# Designing a minibinder for spermatogenesis-associated protein 4

How can one small protein satisfy acidic side chains, aromatic rings and exposed backbone at once? This site on spermatogenesis-associated protein 4 presents all three, and polar groups that give up water need new partners in return. All structures and outcomes here are computed, not measured.

Target sequence: MLPREVLKWLQSLDLSLPIRNTRRDFSNGYLIAEIFSWYYPKEIQMHSFDNGTSIETKTGNWSIITRFFQRQEFVIPREEIEGTIHCKPAAAQLLVQRIYAILTNRK

Starting binder, with three helices and 65 residues: METKEQKYARVMRRRFDRYQREAAQGDPRAVEMMERAIVLLASAVDAPGLRELGREFAREFRASR

Backbone model:
């Protein structure tokens, strides 16, 4: 379960899709990209992403996201990214909380 | 057959229309979201149709003030 302040933050972004199952909904990278598009509109262009479930879609979306993470020098554990892609328990929750900390200057 | 750009344009139009209605009801958050949507579309790379939509949003925003 995501913390209340993280949920409020996500709601403030008015994401294009409801978050019904954190583990599944973040797996293809589309919502992650959308979060960053609000903060880095020149770097993350949503028309480059696809909200699908195929391995091709996930791979394509996440390749863009991870190159962006590298360019910004964001320190994000590989296991959180890989766990999110593979719908591992709690991985997406940890990843989203870390992204919240990065984008709102929280620890 | 709808391209990724056309899908996103459709999403952004619905979102902006909702913000306009909410702003007309006095919601200052909706005004902020309209401004953010305009900036987001103005920043679109390799998508002149999205940039044109952003300019259209800006004209509508200005007219609603």
């Amino acid at each position: 379960m995501l913390p209340r302040e993280v949920l409020k933050w996500l709601q403030s972004l008015d994401l294009s899709l409801p978050i019904r199952n954190t583990r599944r909904d973040f797996s293809n990278g589309y919502l992650i990209a959308e979060i960053f598009s609000w903060y880095y509109p020149k770097e993350i262009q949503m028309h480059s992403f696809d909200n699908g479930t195929s391995i091709e879609t996930k791979t394509g979306n996440w390749s863009i996201i991870t190159r962006f993470f590298q360019r910004q020098e964001f320190v994000i554990p590989r296991e959180e990214i890989e766990g999110t892609i593979h719908c591992k328990p709690a991985a997406a929750q940890l990843l989203v909380q870390r992204i919240y900390a990065i984008l709102t200057n929280r620890k | 057959m709808e391209t990724k750009e056309q899908k996103y344009a459709r999403v952004m139009r619905r979102r902006f229309d909702r913000y306009q209605r909410e702003a007309a009801q006095g919601d200052p958050r909706a005004v902020e979201m309209m401004e953010r949507a305009i900036v987001l579309l103005a920043s679109a790379v390799d998508a002149p149709g999205l940039r044109e939509l952003g300019r259209e949003f800006a004209r509508e925003f200005r007219a609603s003030r």

Each trial alters the current lead, initially this starting binder, and is compared with it. Substitutions are always in the binder.

## The second helix and the binder's N-terminal end

What does M33V do, given that M33 rests against target W38? It is computed to be unfavorable and is dropped. The complex cannot be modelled reliably, perhaps because short, branched valine reaches the ring less well and is a poorer helix former.

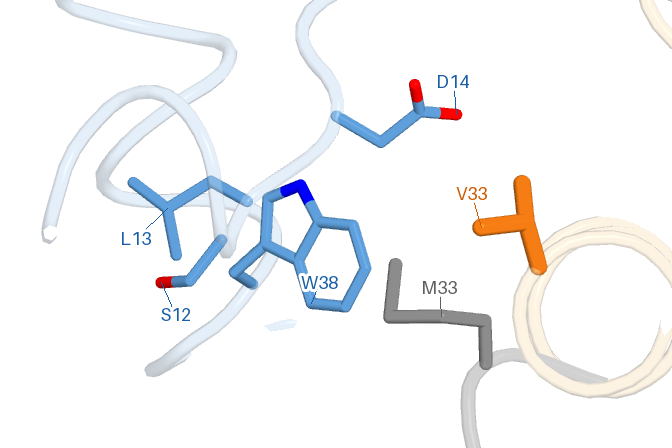
M33V beside target S12, L13, D14 and W38, with the old side chain gray, the new one orange and target residues blue. Here and below, any dashes link polar atoms that lie close in one sampled model; the text goes by what most predictions agree on, which may be fewer bonds.

K4 lies against target D50; how does K4R compare? It scores about level, so the lead stands. Arginine adds a salt bridge to target D50, a hydrogen bond to the S48 backbone and contact with H47, yet these bring no clear gain.

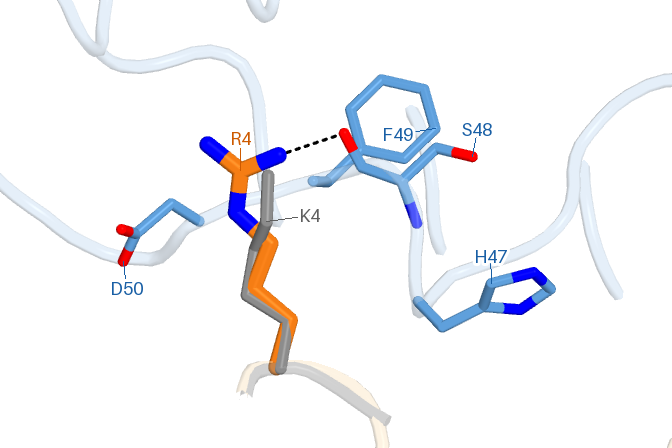
K4R near target H47, S48, F49 and D50.

## The loop and its neighboring helices

What follows from K7R with V45K? K7 has no steady partner, while loop residue V45 touches target Q45 and forms backbone hydrogen bonds with Q45 and H47. The pair scores above the lead and replaces it. K45 keeps those contacts and adds a hydrogen bond to the target K42 backbone, while R7 remains unpartnered. The added bond may help, but neither substitution is tested alone.

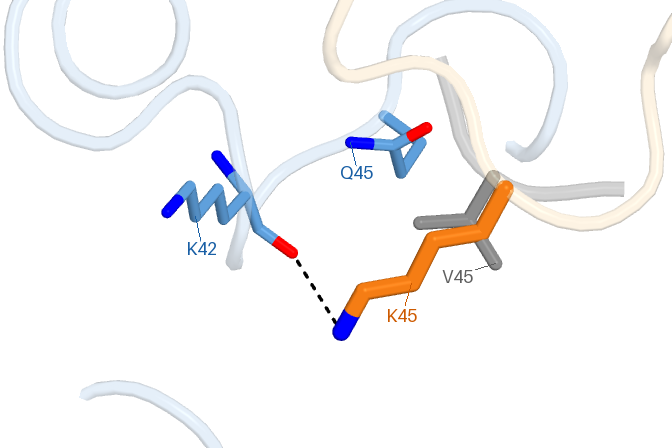
V45K beside target K42 and Q45.

How do K4Y, R36I and S43L fare together? K4 meets target D50, R36 leans on W38, and S43 sits against P41 and K42 while its backbone bonds to Q45. The set is predicted to weaken binding greatly and is discarded. No dependable pose emerges. Leucine might crowd the serine's spot, though any of the three could be responsible.

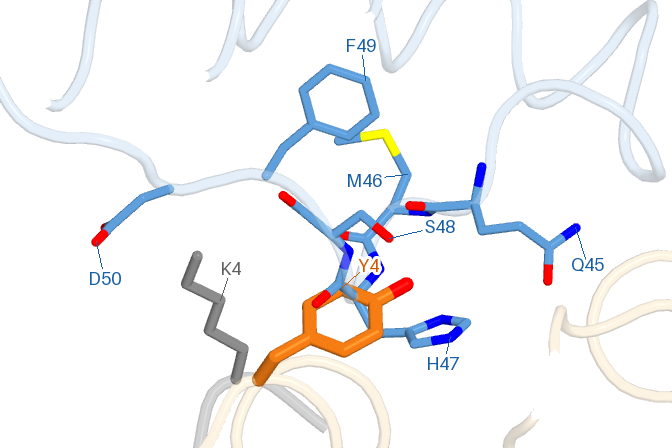
K4Y laid onto the earlier design's pose, near target H47, S48 and D50.

## The acidic patch and the third helix

R15 forms salt bridges with target D14 and E34 and touches W38; what does R15K bring? This variant scores far above the lead and takes its place. K15 keeps the E34 bridge, hydrogen bonds to the target's D14 backbone and S16, and lies against S16. Lysine's compact charged tip probably fits among these groups better than arginine's broad one.

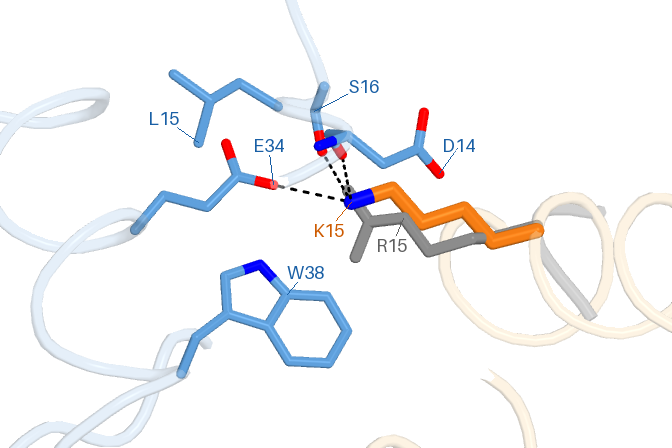
R15K among target D14, L15, S16, E34 and W38.

Does G49A matter, at a third-helix position with no steady target contact? It is computed to be about neutral and is not kept. Alanine also finds no partner, and its greater liking for helices brings no evident benefit.

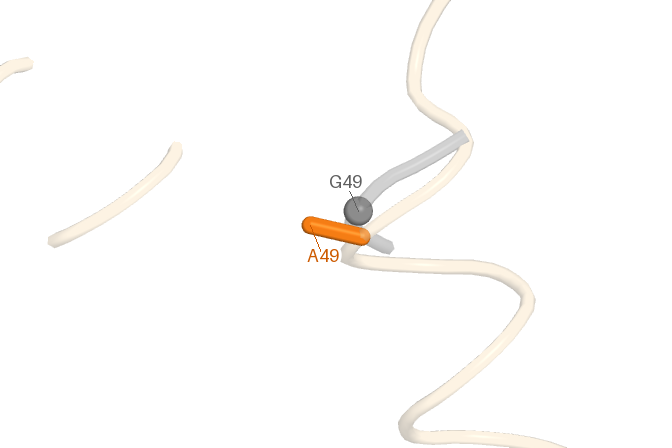
G49A, with no target residue close enough to be drawn.

## Around the target's tryptophan and histidine

What happens with M12Q, K45L and A47H? M12 grazes target W38, K45 bonds to K42, Q45 and H47, and A47 nestles against H47. The trio is computed to be strongly unfavorable, leaving the lead unchanged. The binder's placement becomes uncertain. Leucine cannot make a side-chain hydrogen bond, and histidine may be too large for the alanine's place.

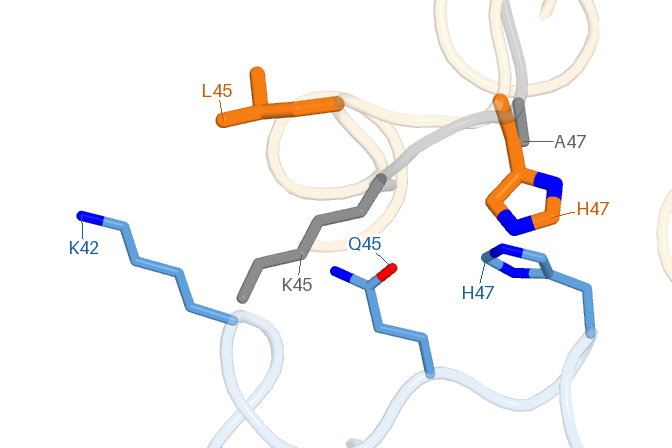
K45L and A47H laid onto the earlier design's pose, near target K42, Q45 and H47.

What about M12F, L40F and L50F? M12 brushes target W38, L40 lies on W38 and P41, and L50 meets H47. This variant scores far below the lead and is set aside. It has no trustworthy pose, possibly because three rigid rings crowd the interface or disturb the binder's fold.

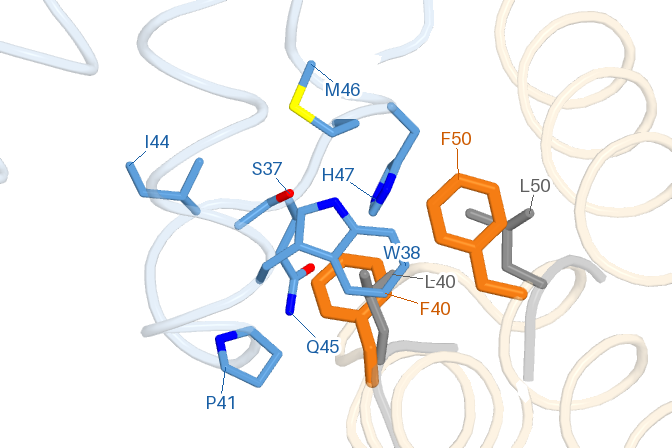
L40F and L50F laid onto the earlier design's pose, near target W38, P41 and H47.

Where do K4Y, Y8I and K45R leave the design? K4 touches target D50, Y8 covers M46, and K45 bonds to K42, Q45 and H47. Binding is predicted to weaken sharply, and the lead stays. The model cannot settle on an arrangement. Losing the ring over target M46 may matter, but K4Y appears in both this and an earlier setback and is also suspect.

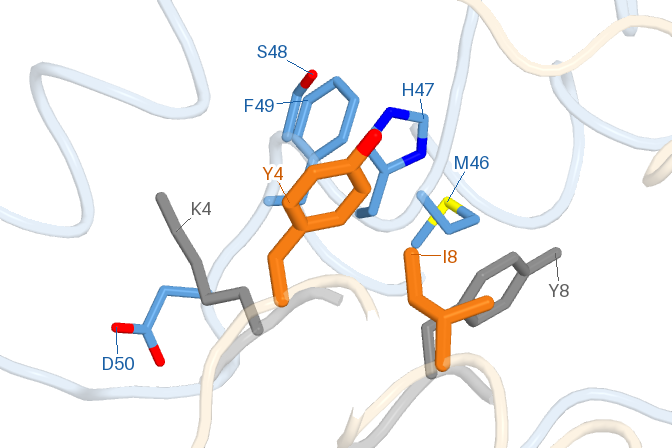
K4Y and Y8I laid onto the earlier design's pose, near target M46, H47 and D50.

## The first helix and its surroundings

How does the combination R7H, K15F and K45T perform? R7 has no steady partner, K15 engages target D14, S16 and E34, and K45 holds the stretch around Q45. It is computed to be highly unfavorable and is not adopted. No reliable complex results. Phenylalanine would leave target E34 without its countercharge, a plausible cost, although the other substitutions may contribute.

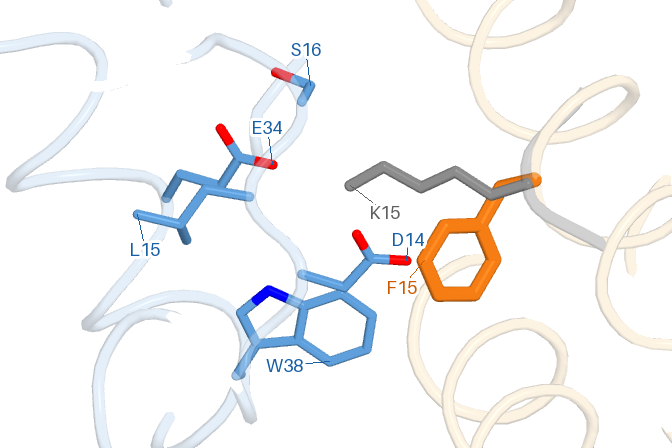
K15F beside target D14, L15, S16, E34 and W38.

What comes of K4G, V11E and L40A? K4 contacts target D50, V11 skims S16, and L40 rests on W38 and P41. Together they are predicted to strengthen binding, and all three enter the lead. G4 and A40 only graze target H47 and P41, respectively, while E11 hydrogen bonds to target Y30. Binder R7 now bonds to the target's M46 and F49 backbone and V39 meets P41, though K15 no longer lies against S16. Smaller side chains may let the binder reseat, but the credit cannot be divided.

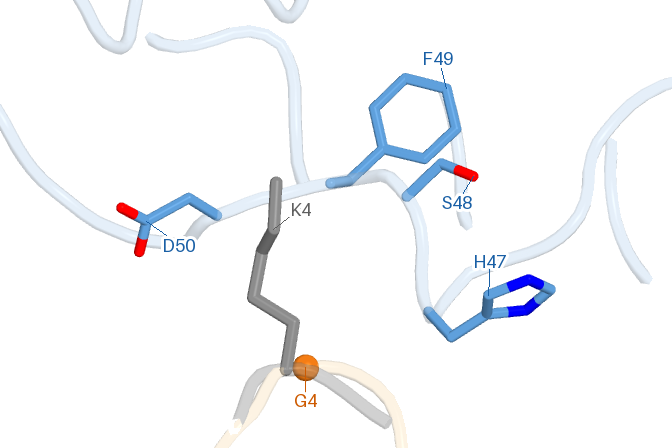
K4G near target H47, S48, F49 and D50.

What is the effect of Y19R, S43R and R59E? Y19 touches and hydrogen bonds to target D14, S43 adjoins P41, K42 and Q45, and R59 has no steady partner. The result scores far below the lead, which is retained. Its pose is unresolved. Arginine at 43 would put bulk and positive charge beside target K42, one possible cause along with the lost tyrosine.

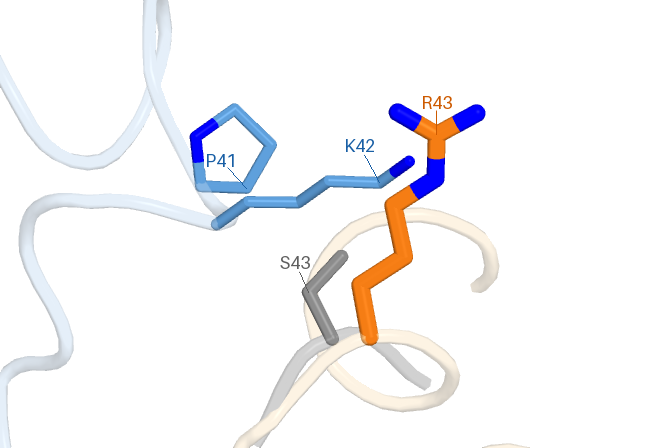
S43R laid onto the earlier design's pose, beside target P41 and K42.

## The target's tyrosine and nearby polar groups

Binder R7 and E11 both hydrogen bond to target Y30, and R7 also lies against that ring and bonds to the M46 and F49 backbone; what do R7K and E11H do? They are computed to be very unfavorable and are rejected. The model finds no convincing placement. Lysine may be unable to span arginine's several partners, and histidine may be a poor stand-in for glutamate.

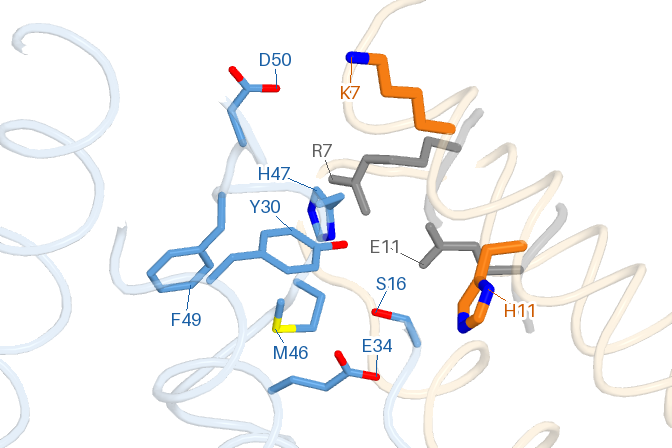
R7K and E11H near target Y30, M46 and F49.

How does R7E alone affect the position that links target Y30, M46 and F49? It is predicted to weaken binding greatly, so R7 stays. E7 makes no steady contact, and two other bonds vanish: binder E11 to target Y30, and the binder K45 backbone to target H47. Glutamate cannot donate hydrogen bonds to backbone carbonyls and may repel E11, suggesting that arginine supports a wider network.

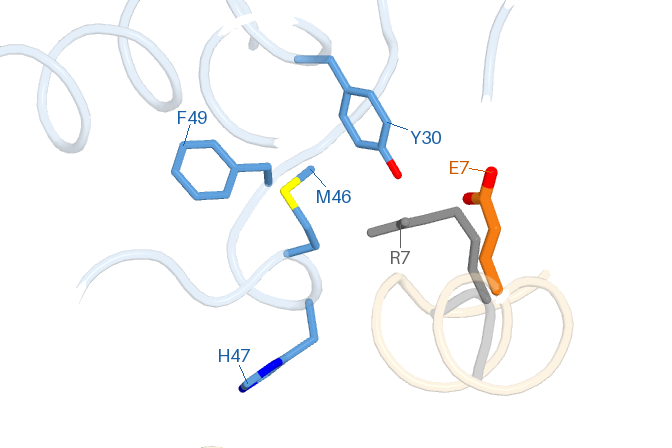
R7E beside target Y30, M46, H47 and F49.

What results from K15A with R29K, when K15 engages target D14, S16 and E34 and R29 only brushes S12? The pair scores well below the lead, by a large margin, and is dropped. The binding geometry is left in doubt. Removing lysine's polar contacts seems the likelier cause, though it is not isolated.

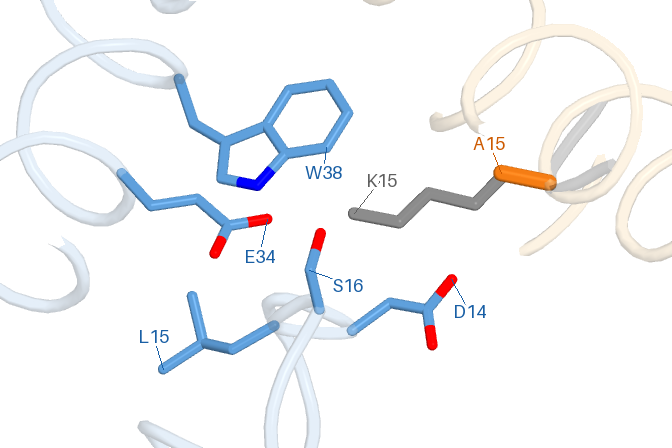
K15A laid onto the earlier design's pose, near target D14, S16 and E34.

How do E11R and A37L fare, with E11 bonded to target Y30 and A37 just reaching W38? They are computed to be strongly unfavorable and are not carried forward. No credible pose is found. R11 might repel binder R7 and K15, or leucine might crowd the second helix.

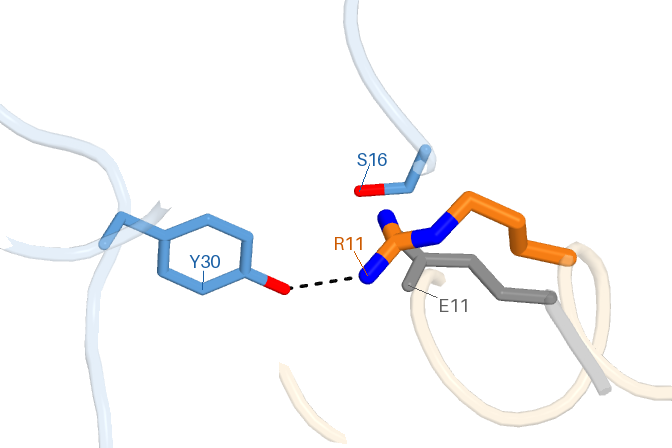
E11R near target S16 and Y30.

## What the target wants

The best design carries K4G, K7R, V11E, R15K, L40A and V45K. It scores far above the start, and its interface is predicted with confidence.

Final sequence: METGEQRYAREMRRKFDRYQREAAQGDPRAVEMMERAIVALASAKDAPGLRELGREFAREFRASR

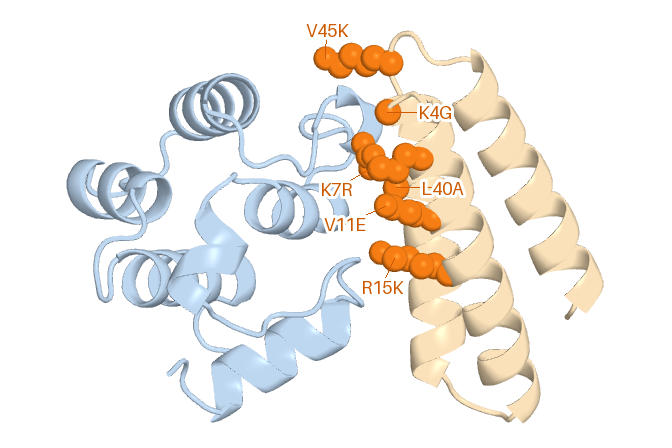
The whole final complex, with the target pale blue, the binder pale orange and side chains that differ from the start as orange spheres.

The predictions favor two polar anchors on the binder's first helix, each supported by a single substitution. Lysine at 15 serves target D14, S16 and E34, while arginine at 7 reaches target Y30 and the M46 and F49 backbone. Binder E11 also bonds to Y30, and R18 and Y19 engage D14.

Around these anchors, the modelled interface uses binder M12, M33 and R36 against target W38, Y8 against M46 and H47, and A47 and L50 against H47. Binder V39 and the small S43 meet target P41, and the K45 backbone pairs with target Q45 and H47.

The predictions argue against an acid at binder position 7 or valine at 33. More tentatively, since the evidence comes from combined substitutions, they discourage removing the charge at 15, replacing the glutamate at 11, or adding bulk at 40, 43 and 47.